# Substitutions in an antibody Fv against a nuclear transport factor 2 family protein

The starting design was an antibody Fv modelled against a largely acidic face of a nuclear transport factor 2 family protein, with CDR-H1 and CDR-H2 supplying most of the packing.

Starting design: VH: EVQLQESGPSLVKPSQTLSLTCSVTGDSIRFLGWSWIRKFPGNKLEYMGYIDVLGTTNYHPSLKSRISITRDTSKNQYYLQLNSVTTEDTATYYCASKNGRVWGAGTTVTVSS VL: DIVLTQSPATLSVTPGDSVSLSCRASQSVKGRLHWYQQKSHESPRLLIKYASTLESGIPSRFSGSGSGTDFTLSINSVETEDFGMYFCQQTLNGQYTFGGGTKLEIK

Target: MSSTEDVLDHHLDAFGAQDMEENLKDYGEDSVLITHSDVFRGIDEIEGAFEAFFEEFDHSDTELSVDRKVIEGDVAYITWNAETPENVYEFATDTFLIRDGAIETQTLGAVVSPKD

A model of the two together, with the target as the first chain:
């Protein structure tokens, strides 16, 4: 099992548990998270973004499914969908550049619809 | 300490667009969701909608066809547009964090000919 | 739309009295019910989040209870600064709603 896949799997487990302490272990001081609406640079800004994500996803009614996982060298790629109390994530994707046991760059794109 | 300040017109004519700005100081708007709430004459509160950290918006169903909430993170501001106003849109408008912990002082908007 | 019905509409009390304010939801909001205070010419102030969690900086004489459809805000030994309006709010889905409010006034 590659170190790239180990880091990805730890990230998925930490997010599924909404465990911030474990989640941040996968990032470095200079890591970058790029979304379709913003760029979060460094571990402090990334923590702020995940605080908002966990607030929405940390609910017993949240459903989240990883649909596809691809490992290519230092790159990990996922697609996923979710339903939270507030939104439907109809299609979402993350790409991770993982180097030296840490997420160096992560991208996130999602099609999000509010629940009626 | 985070502070919110609403700004915009106090008088708008029927059928026009109401445009309000919320200016935020003391913290970045990038890390929270942000909302607009209004209080009608008679002390009734209506939650108009919010914009979240990914830019996703949620709107009150009765306003969905004519409301827009947007943000400009470079100016640390977010905005309300309410199209096709009527006298029933006369209210005090508040900006607030989505979690309800920080509120602006409110701005009273009258819709009248 | 989830309708929140607050009762009573007005509650007249003497400082030192203990009071309870009711909020009833038209359908279950689980634990996603919050309480706000609004005094004249002020913005709303969050008191209680998630039915029973006291917001930082709010006096311990305030408490909240309930789940599902029936919620209560309690004030133990009302102080003069507590008079004003009290609103409940639900955040179950992205379409948040407020109750009609209870006015707490001096007897």
């Amino acid at each position: 099992m590659s170190s790239t896949e180990d880091v990805l799997d730890h990230h998925l487990d930490a997010f599924g548990a909404q465990d911030m302490e474990e989640n941040l272990k996968d990032y470095g001081e200079d890591s970058v998270l790029i979304t379709h609406s913003d760029v979060f640079r460094g571990i402090d800004e990334i923590e702020g973004a995940f605080e908002a994500f966990f607030e929405e996803f940390d609910h017993s009614d949240t459903e989240l499914s990883v649909d596809r996982k691809v490992i290519e060298g230092d790159v990990a790629y996922i697609t996923w969908n979710a339903e939270t109390p507030e939104n439907v994530y109809e299609f979402a994707t993350d790409t991770f550049l993982i180097r030296d046991g840490a997420i160096e760059t992560q991208t996130l794109g999602a099609v999000v619809s509010p629940k009626d | 300490e985070v502070q919110l300040q609403e700004s915009g017109p106090s008088l708008v004519k029927p059928s026009q667009t109401l445009s309000l700005t919320c200016s935020v100081t003391g913290d970045s708007i990038r890390f929270l969701g942000w909302s607009w709430i209004r209080k009608f004459p008679g002390n009734k509160l209506e939650y108009m909608g919010y914009i979240d950290v990914l830019g996703t918006t949620n709107y009150h169903p009765s306003l969905k066809s004519r409301i827009s909430i947007t943000r400009d993170t470079s100016k640390n501001q977010y905005y309300l547009q309410l199209n096709s106003v009527t006298t029933e849109d006369t209210a005090t408008y508040y900006c607030a964090s989505k979690n309800g912990r920080v509120w602006g002082a409110g701005t009273t908007v009258t819709v009248s000919s | 739309d989830i309708v929140l019905t607050q009762s009573p509409a007005t509650l007249s009390v003497t400082p030192g009295d203990s009071v309870s304010l009711s909020c009833r939801a038209s359908q279950s909001v689980k634990g996603r019910l919050h309480w706000y205070q609004q005094k004249s010419h002020e913005s709303p102030r969050l008191l209680i989040k998630y039915a029973s969690t006291l917001e930082s900086g709010i006096p311990s004489r305030f408490s909240g209870s309930g789940s599902g459809t029936d919620f209560t805000l309690s004030i133990n030994s009302v102080e003069t600064e507590d008079f004003g309006m009290y609103f409940c709010q639900q955040t179950l889905n992205g379409q948040y709603t407020f109750g009609g409010g209870t006015k707490l006034e001096i007897k």

All structures and binding changes here were predicted by computation, not observed in experiments. Numbering is sequential along each chain and follows no antibody scheme. Binder residues are marked VH or VL, and unmarked residues are the target's.

VH F31 lay against F40, E45 and G48, while VH V53 and VH L54 shared a patch around F53. Salt bridges joined VH R30 to D38 and E45, VH K64 to D116, VL K30 to D61, and both VH K98 and VL R32 to E86. Each design was built on, and compared with, the best so far, called the incumbent.

1. Note on VH L54I: predicted binding went down sharply. In CDR-H2, the leucine had rested against T35, H36 and F53 while its backbone hydrogen-bonded to H36 and S37. With isoleucine, no reliable binding arrangement emerged. The two residues are equal in size, so branching next to the backbone may have spoiled a close fit.

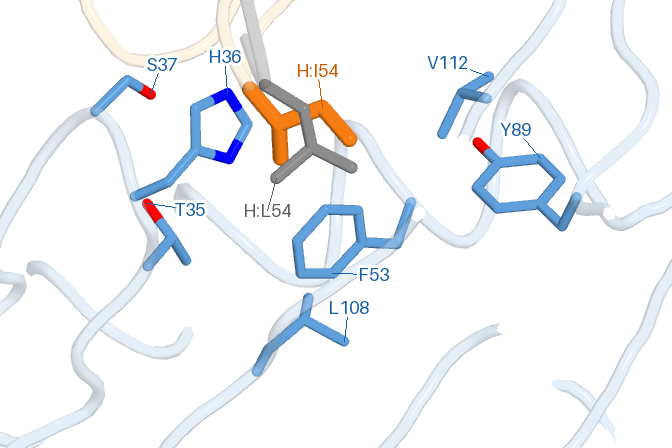
VH L54I near T35, H36 and F53, with the old side chain gray, the new one orange and target residues blue. Here and below, any dashes link polar atoms that lie close in one sampled model; only those that persist from model to model count as bonds in the text.

2. VH F31H was likely a setback. The CDR-H1 phenylalanine had covered F40, E45 and G48. Histidine kept the first two and hydrogen-bonded to D38 and the V39 backbone, but the Fv sat differently. The new bonds apparently did not make up for replacing a nonpolar ring with a smaller, polar one.

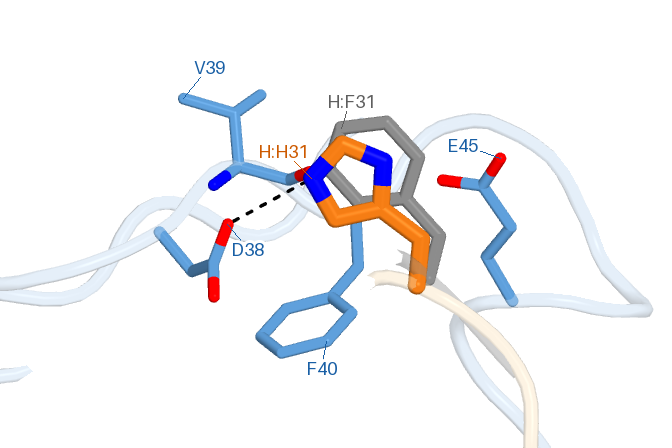
VH F31H with D38, V39, F40 and E45, the old binder superimposed on the new pose.

3. Predicted consequence of VL G94Y: greatly weakened binding. This CDR-L3 glycine had only grazed P85 and E86, and the tyrosine design could not be placed with confidence. A large ring may have crowded the loop, or the loop may have needed glycine's backbone freedom.

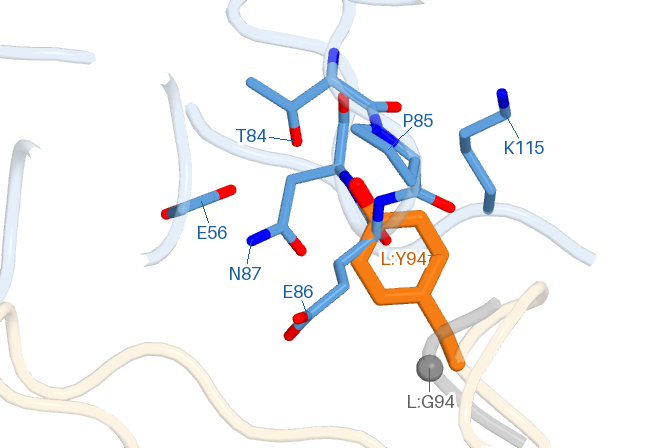
VL G94Y overlaid on the incumbent's pose, near P85, E86 and K115.

4. With VH N58V, computed binding fell steeply. The CDR-H2 asparagine had hydrogen-bonded to N87 and leaned on P114, whereas valine left the Fv's position uncertain. A valine side chain cannot form that bond and branches closer to the backbone, and either difference could have mattered.

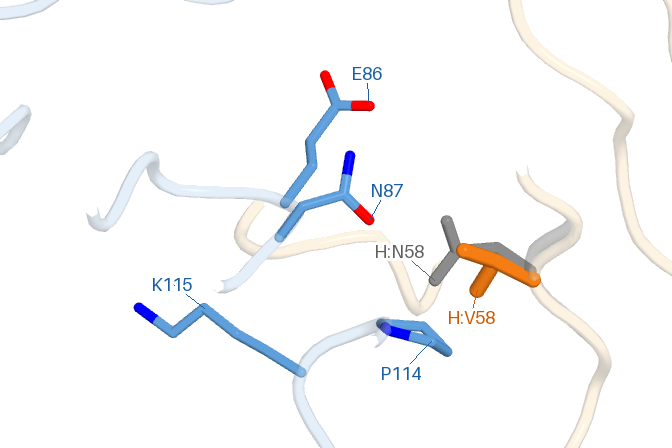
VH N58V overlaid on the incumbent's pose, near N87 and P114.

5. VH L54M was likely a step backward. Methionine retained leucine's contacts with T35, H36 and F53 and also reached L108, but of the two backbone hydrogen bonds only the one to H36 remained. The longer, more flexible chain probably fitted less snugly despite its extra reach.

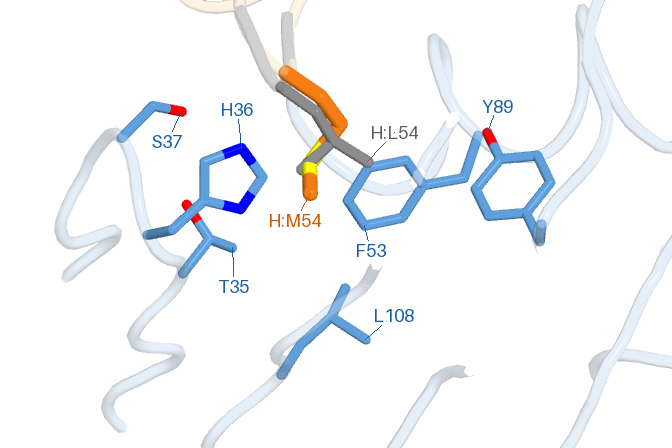
VH L54M among T35, H36, S37, F53 and L108.

6. The modelled consequence of VH T56S was much weaker binding. The CDR-H2 threonine had sat against V112, and serine yielded no dependable complex. Serine keeps the hydroxyl and lacks only a methyl group, which suggested that this small nonpolar contact, or threonine's influence on loop shape, was important.

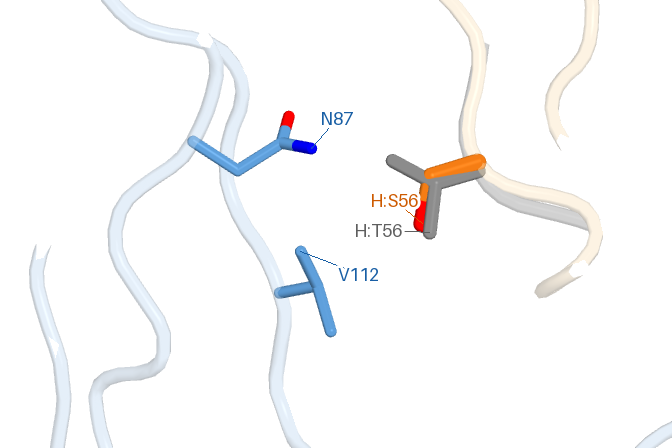
VH T56S overlaid on the incumbent's pose, near N87 and V112.

7. Note on VL R32H: predicted binding went up, and this design became the incumbent. The CDR-L1 arginine had formed a salt bridge with E86. Histidine instead settled against H59 and P85 and hydrogen-bonded to D61, while VL Y50 also came into contact with H59. A compact ring able both to pack and to hydrogen-bond seemed to suit this spot. The salt bridge may have been expendable because E86 had other partners, including VH K98.

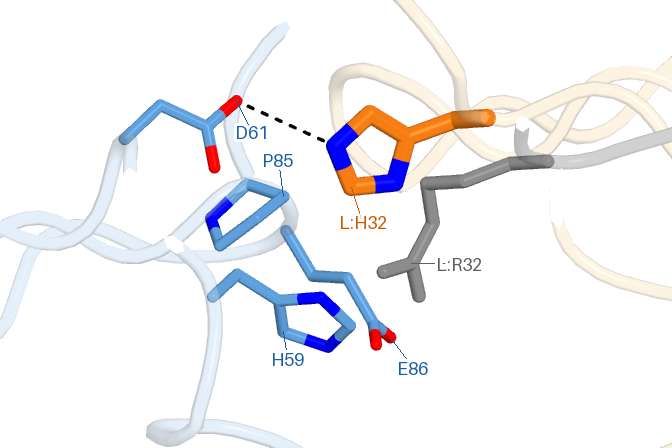
VL R32H with H59, D61, P85 and E86.

8. VH L54F was likely a major setback. Phenylalanine kept the F53 contact and the backbone bond to H36 and reached L108, but gave up leucine's packing against T35 and H36. Neighbouring VH V53 also lost touch with F53, although VL Q95 gained a hydrogen bond to D116. The rigid ring was probably the wrong shape for a site that had already favored leucine over isoleucine and methionine.

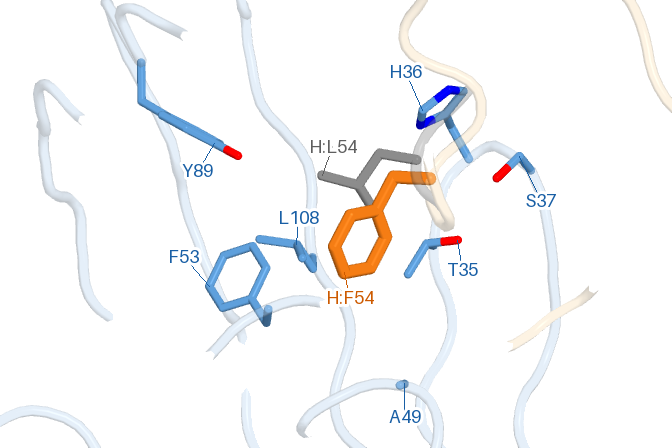
VH L54F among T35, H36, F53 and L108.

9. Predicted consequence of VH F31W: severely weakened binding. Whereas phenylalanine had fitted over F40, E45 and G48, tryptophan gave no trustworthy placement. A helix glycine such as G48 leaves a shallow surface for a ring to lie on, and the double ring may have been too large for it.

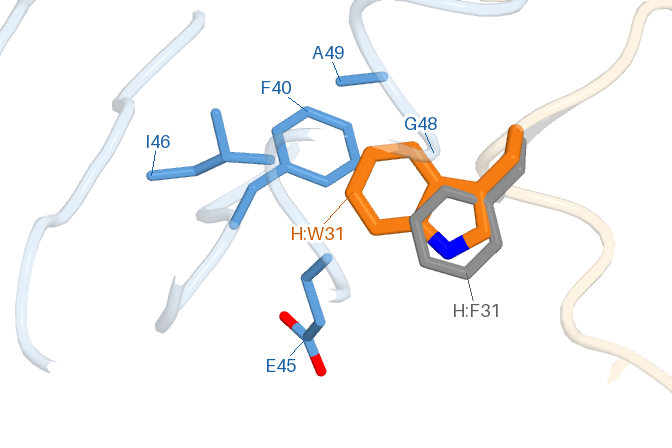
VH F31W overlaid on the incumbent's pose, near F40, E45 and G48.

10. With VH R30S, modelled binding dropped far below the incumbent's. The CDR-H1 arginine had formed salt bridges with D38 and E45, lain along D38 and F40, and hydrogen-bonded to the V39 backbone. The serine design found no convincing seat on the target, presumably because a short, neutral side chain offered neither the reach nor the charge for this acidic patch.

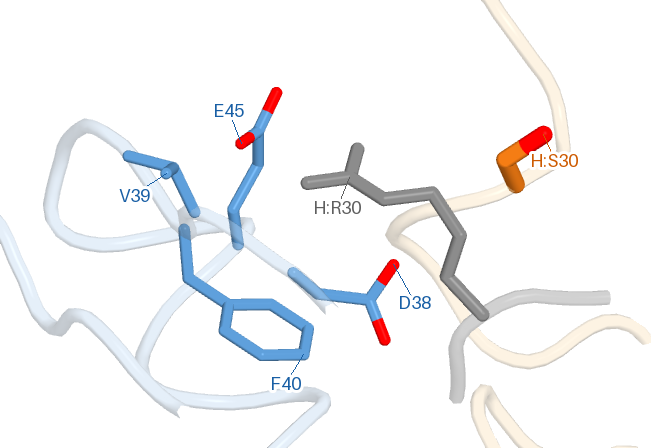
VH R30S beside D38, V39, F40 and E45.

11. VH R30K was likely an improvement, and it joined VL R32H in the incumbent. Lysine preserved arginine's packing against D38 and F40, its bond to the V39 backbone and its salt bridge with E45. The salt bridge with D38 passed to framework residue VH R71, and VH T73 added a hydrogen bond to D38. VL Y50 also gained one to H59. Lysine's smaller charged tip may have let the framework engage D38 while keeping the charge that serine lacked.

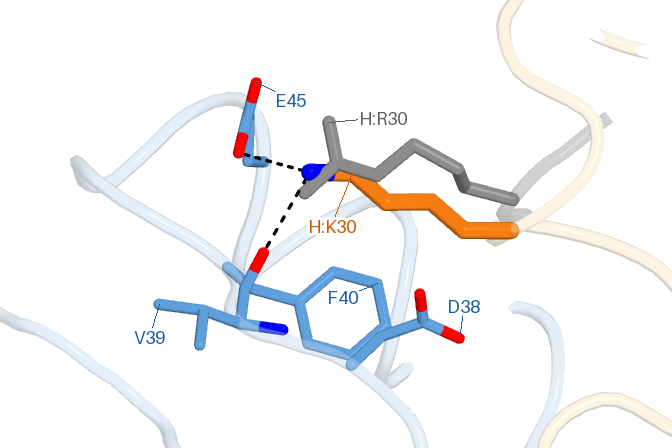
VH R30K beside D38, V39, F40 and E45.

12. The computed consequence of VH F31Y was weaker binding. Tyrosine touched F40, E45 and G48 just as phenylalanine had, while elsewhere VL Y96 stopped packing against E86. The local contacts did not explain the decline, though an added hydroxyl without a partner could have been costly to bury.

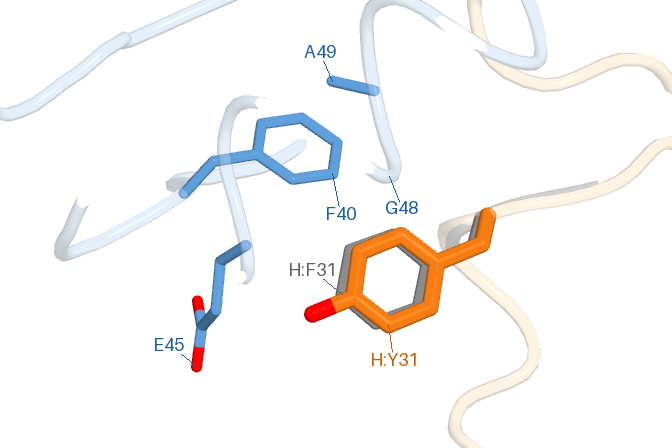
VH F31Y against F40, E45, G48 and A49.

13. Note on VL G94Y, this time in the incumbent carrying VL R32H/VH R30K: predicted binding went down. Glycine had hardly met the target, whereas tyrosine lay against K115 and D116 and hydrogen-bonded to D116. However, hydrogen bonds disappeared between VL H32 and D61, between VL Y50 and H59, and between the backbones of VL N93 and P85. The penalty was milder than in design 3, but accommodating the ring appeared to disturb other VL contacts.

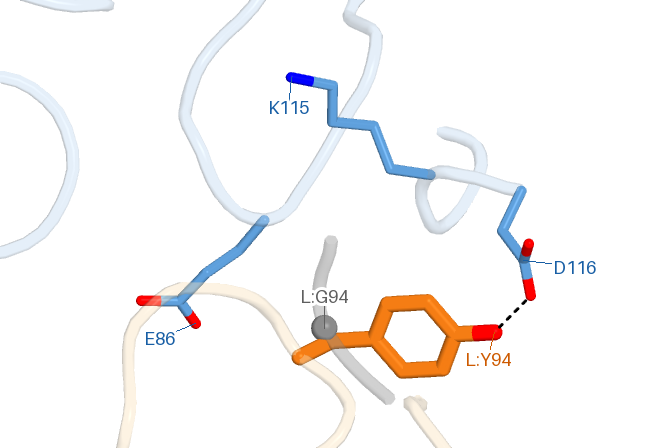
VL G94Y with E86, K115 and D116.

14. VL Y50T was likely a wash, and the incumbent stayed. The CDR-L2 tyrosine had both touched and hydrogen-bonded to H59, while threonine made no consistent contact with the target. Those interactions therefore seemed to contribute little overall.

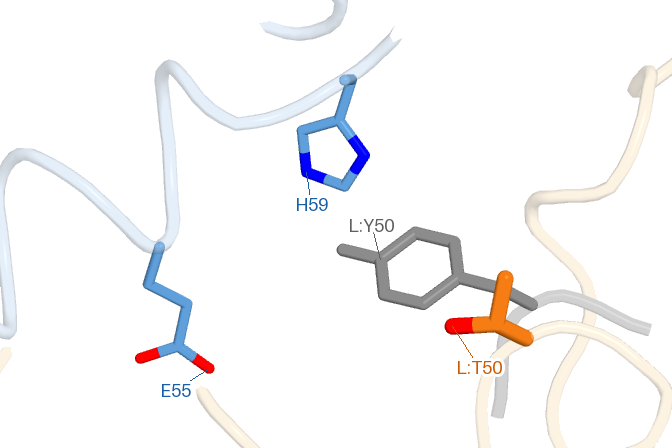
VL Y50T near E55 and H59.

15. Predicted consequence of VH T57I: strengthened binding, so the substitution was kept. Threonine and isoleucine alike only brushed P114 from CDR-H2. In the other chain, VL H32 regained packing against H59, which had lapsed since design 7. These contacts offered no clear explanation, though an indirect effect on loop shape was possible.

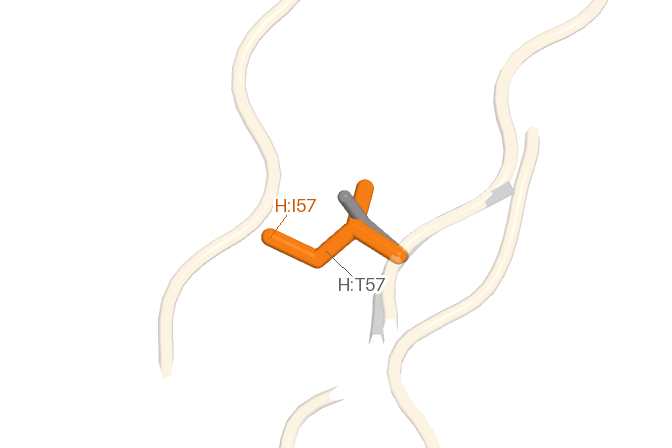
VH T57I, with no target residue close enough to be drawn.

The best design overall was design 15, carrying VH R30K/T57I and VL R32H. It was predicted to bind far better than the starting design, with a confidently modelled interface.

Final design: VH: EVQLQESGPSLVKPSQTLSLTCSVTGDSIKFLGWSWIRKFPGNKLEYMGYIDVLGTINYHPSLKSRISITRDTSKNQYYLQLNSVTTEDTATYYCASKNGRVWGAGTTVTVSS VL: DIVLTQSPATLSVTPGDSVSLSCRASQSVKGHLHWYQQKSHESPRLLIKYASTLESGIPSRFSGSGSGTDFTLSINSVETEDFGMYFCQQTLNGQYTFGGGTKLEIK

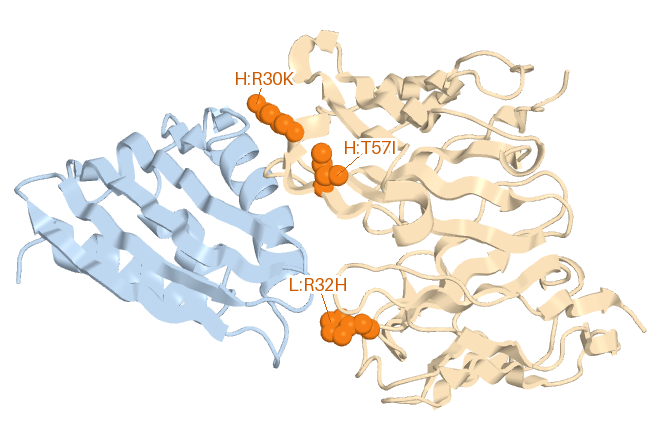
The whole final complex, with the target pale blue, the binder pale orange and the side chains of VH R30K/T57I and VL R32H as orange spheres.

For this target, the predictions favored closely fitted packing from VH. They preferred phenylalanine at VH 31 over F40, E45 and G48, leucine at VH 54 against T35, H36 and F53, threonine at VH 56 beside V112, and asparagine at VH 58 beside P114. Isoleucine was favored at VH 57 despite having almost no direct contact.

Around that core, they favored a long, positive side chain at VH 30, lysine more than arginine, and histidine over arginine at VL 32 beside H59 and P85. The final model also paired VH K64, VH R71, VH K98 and VL K30 with acidic target residues, although those positions were never varied.

The predictions argued against changing the size or polarity of the ring at VH 31, reshaping the leucine at VH 54, trimming VH 30 or VH 56 to serine, and placing valine at VH 58 or tyrosine at VL 94. Substitutions that added contacts at these sites still fared worse than the side chains they replaced.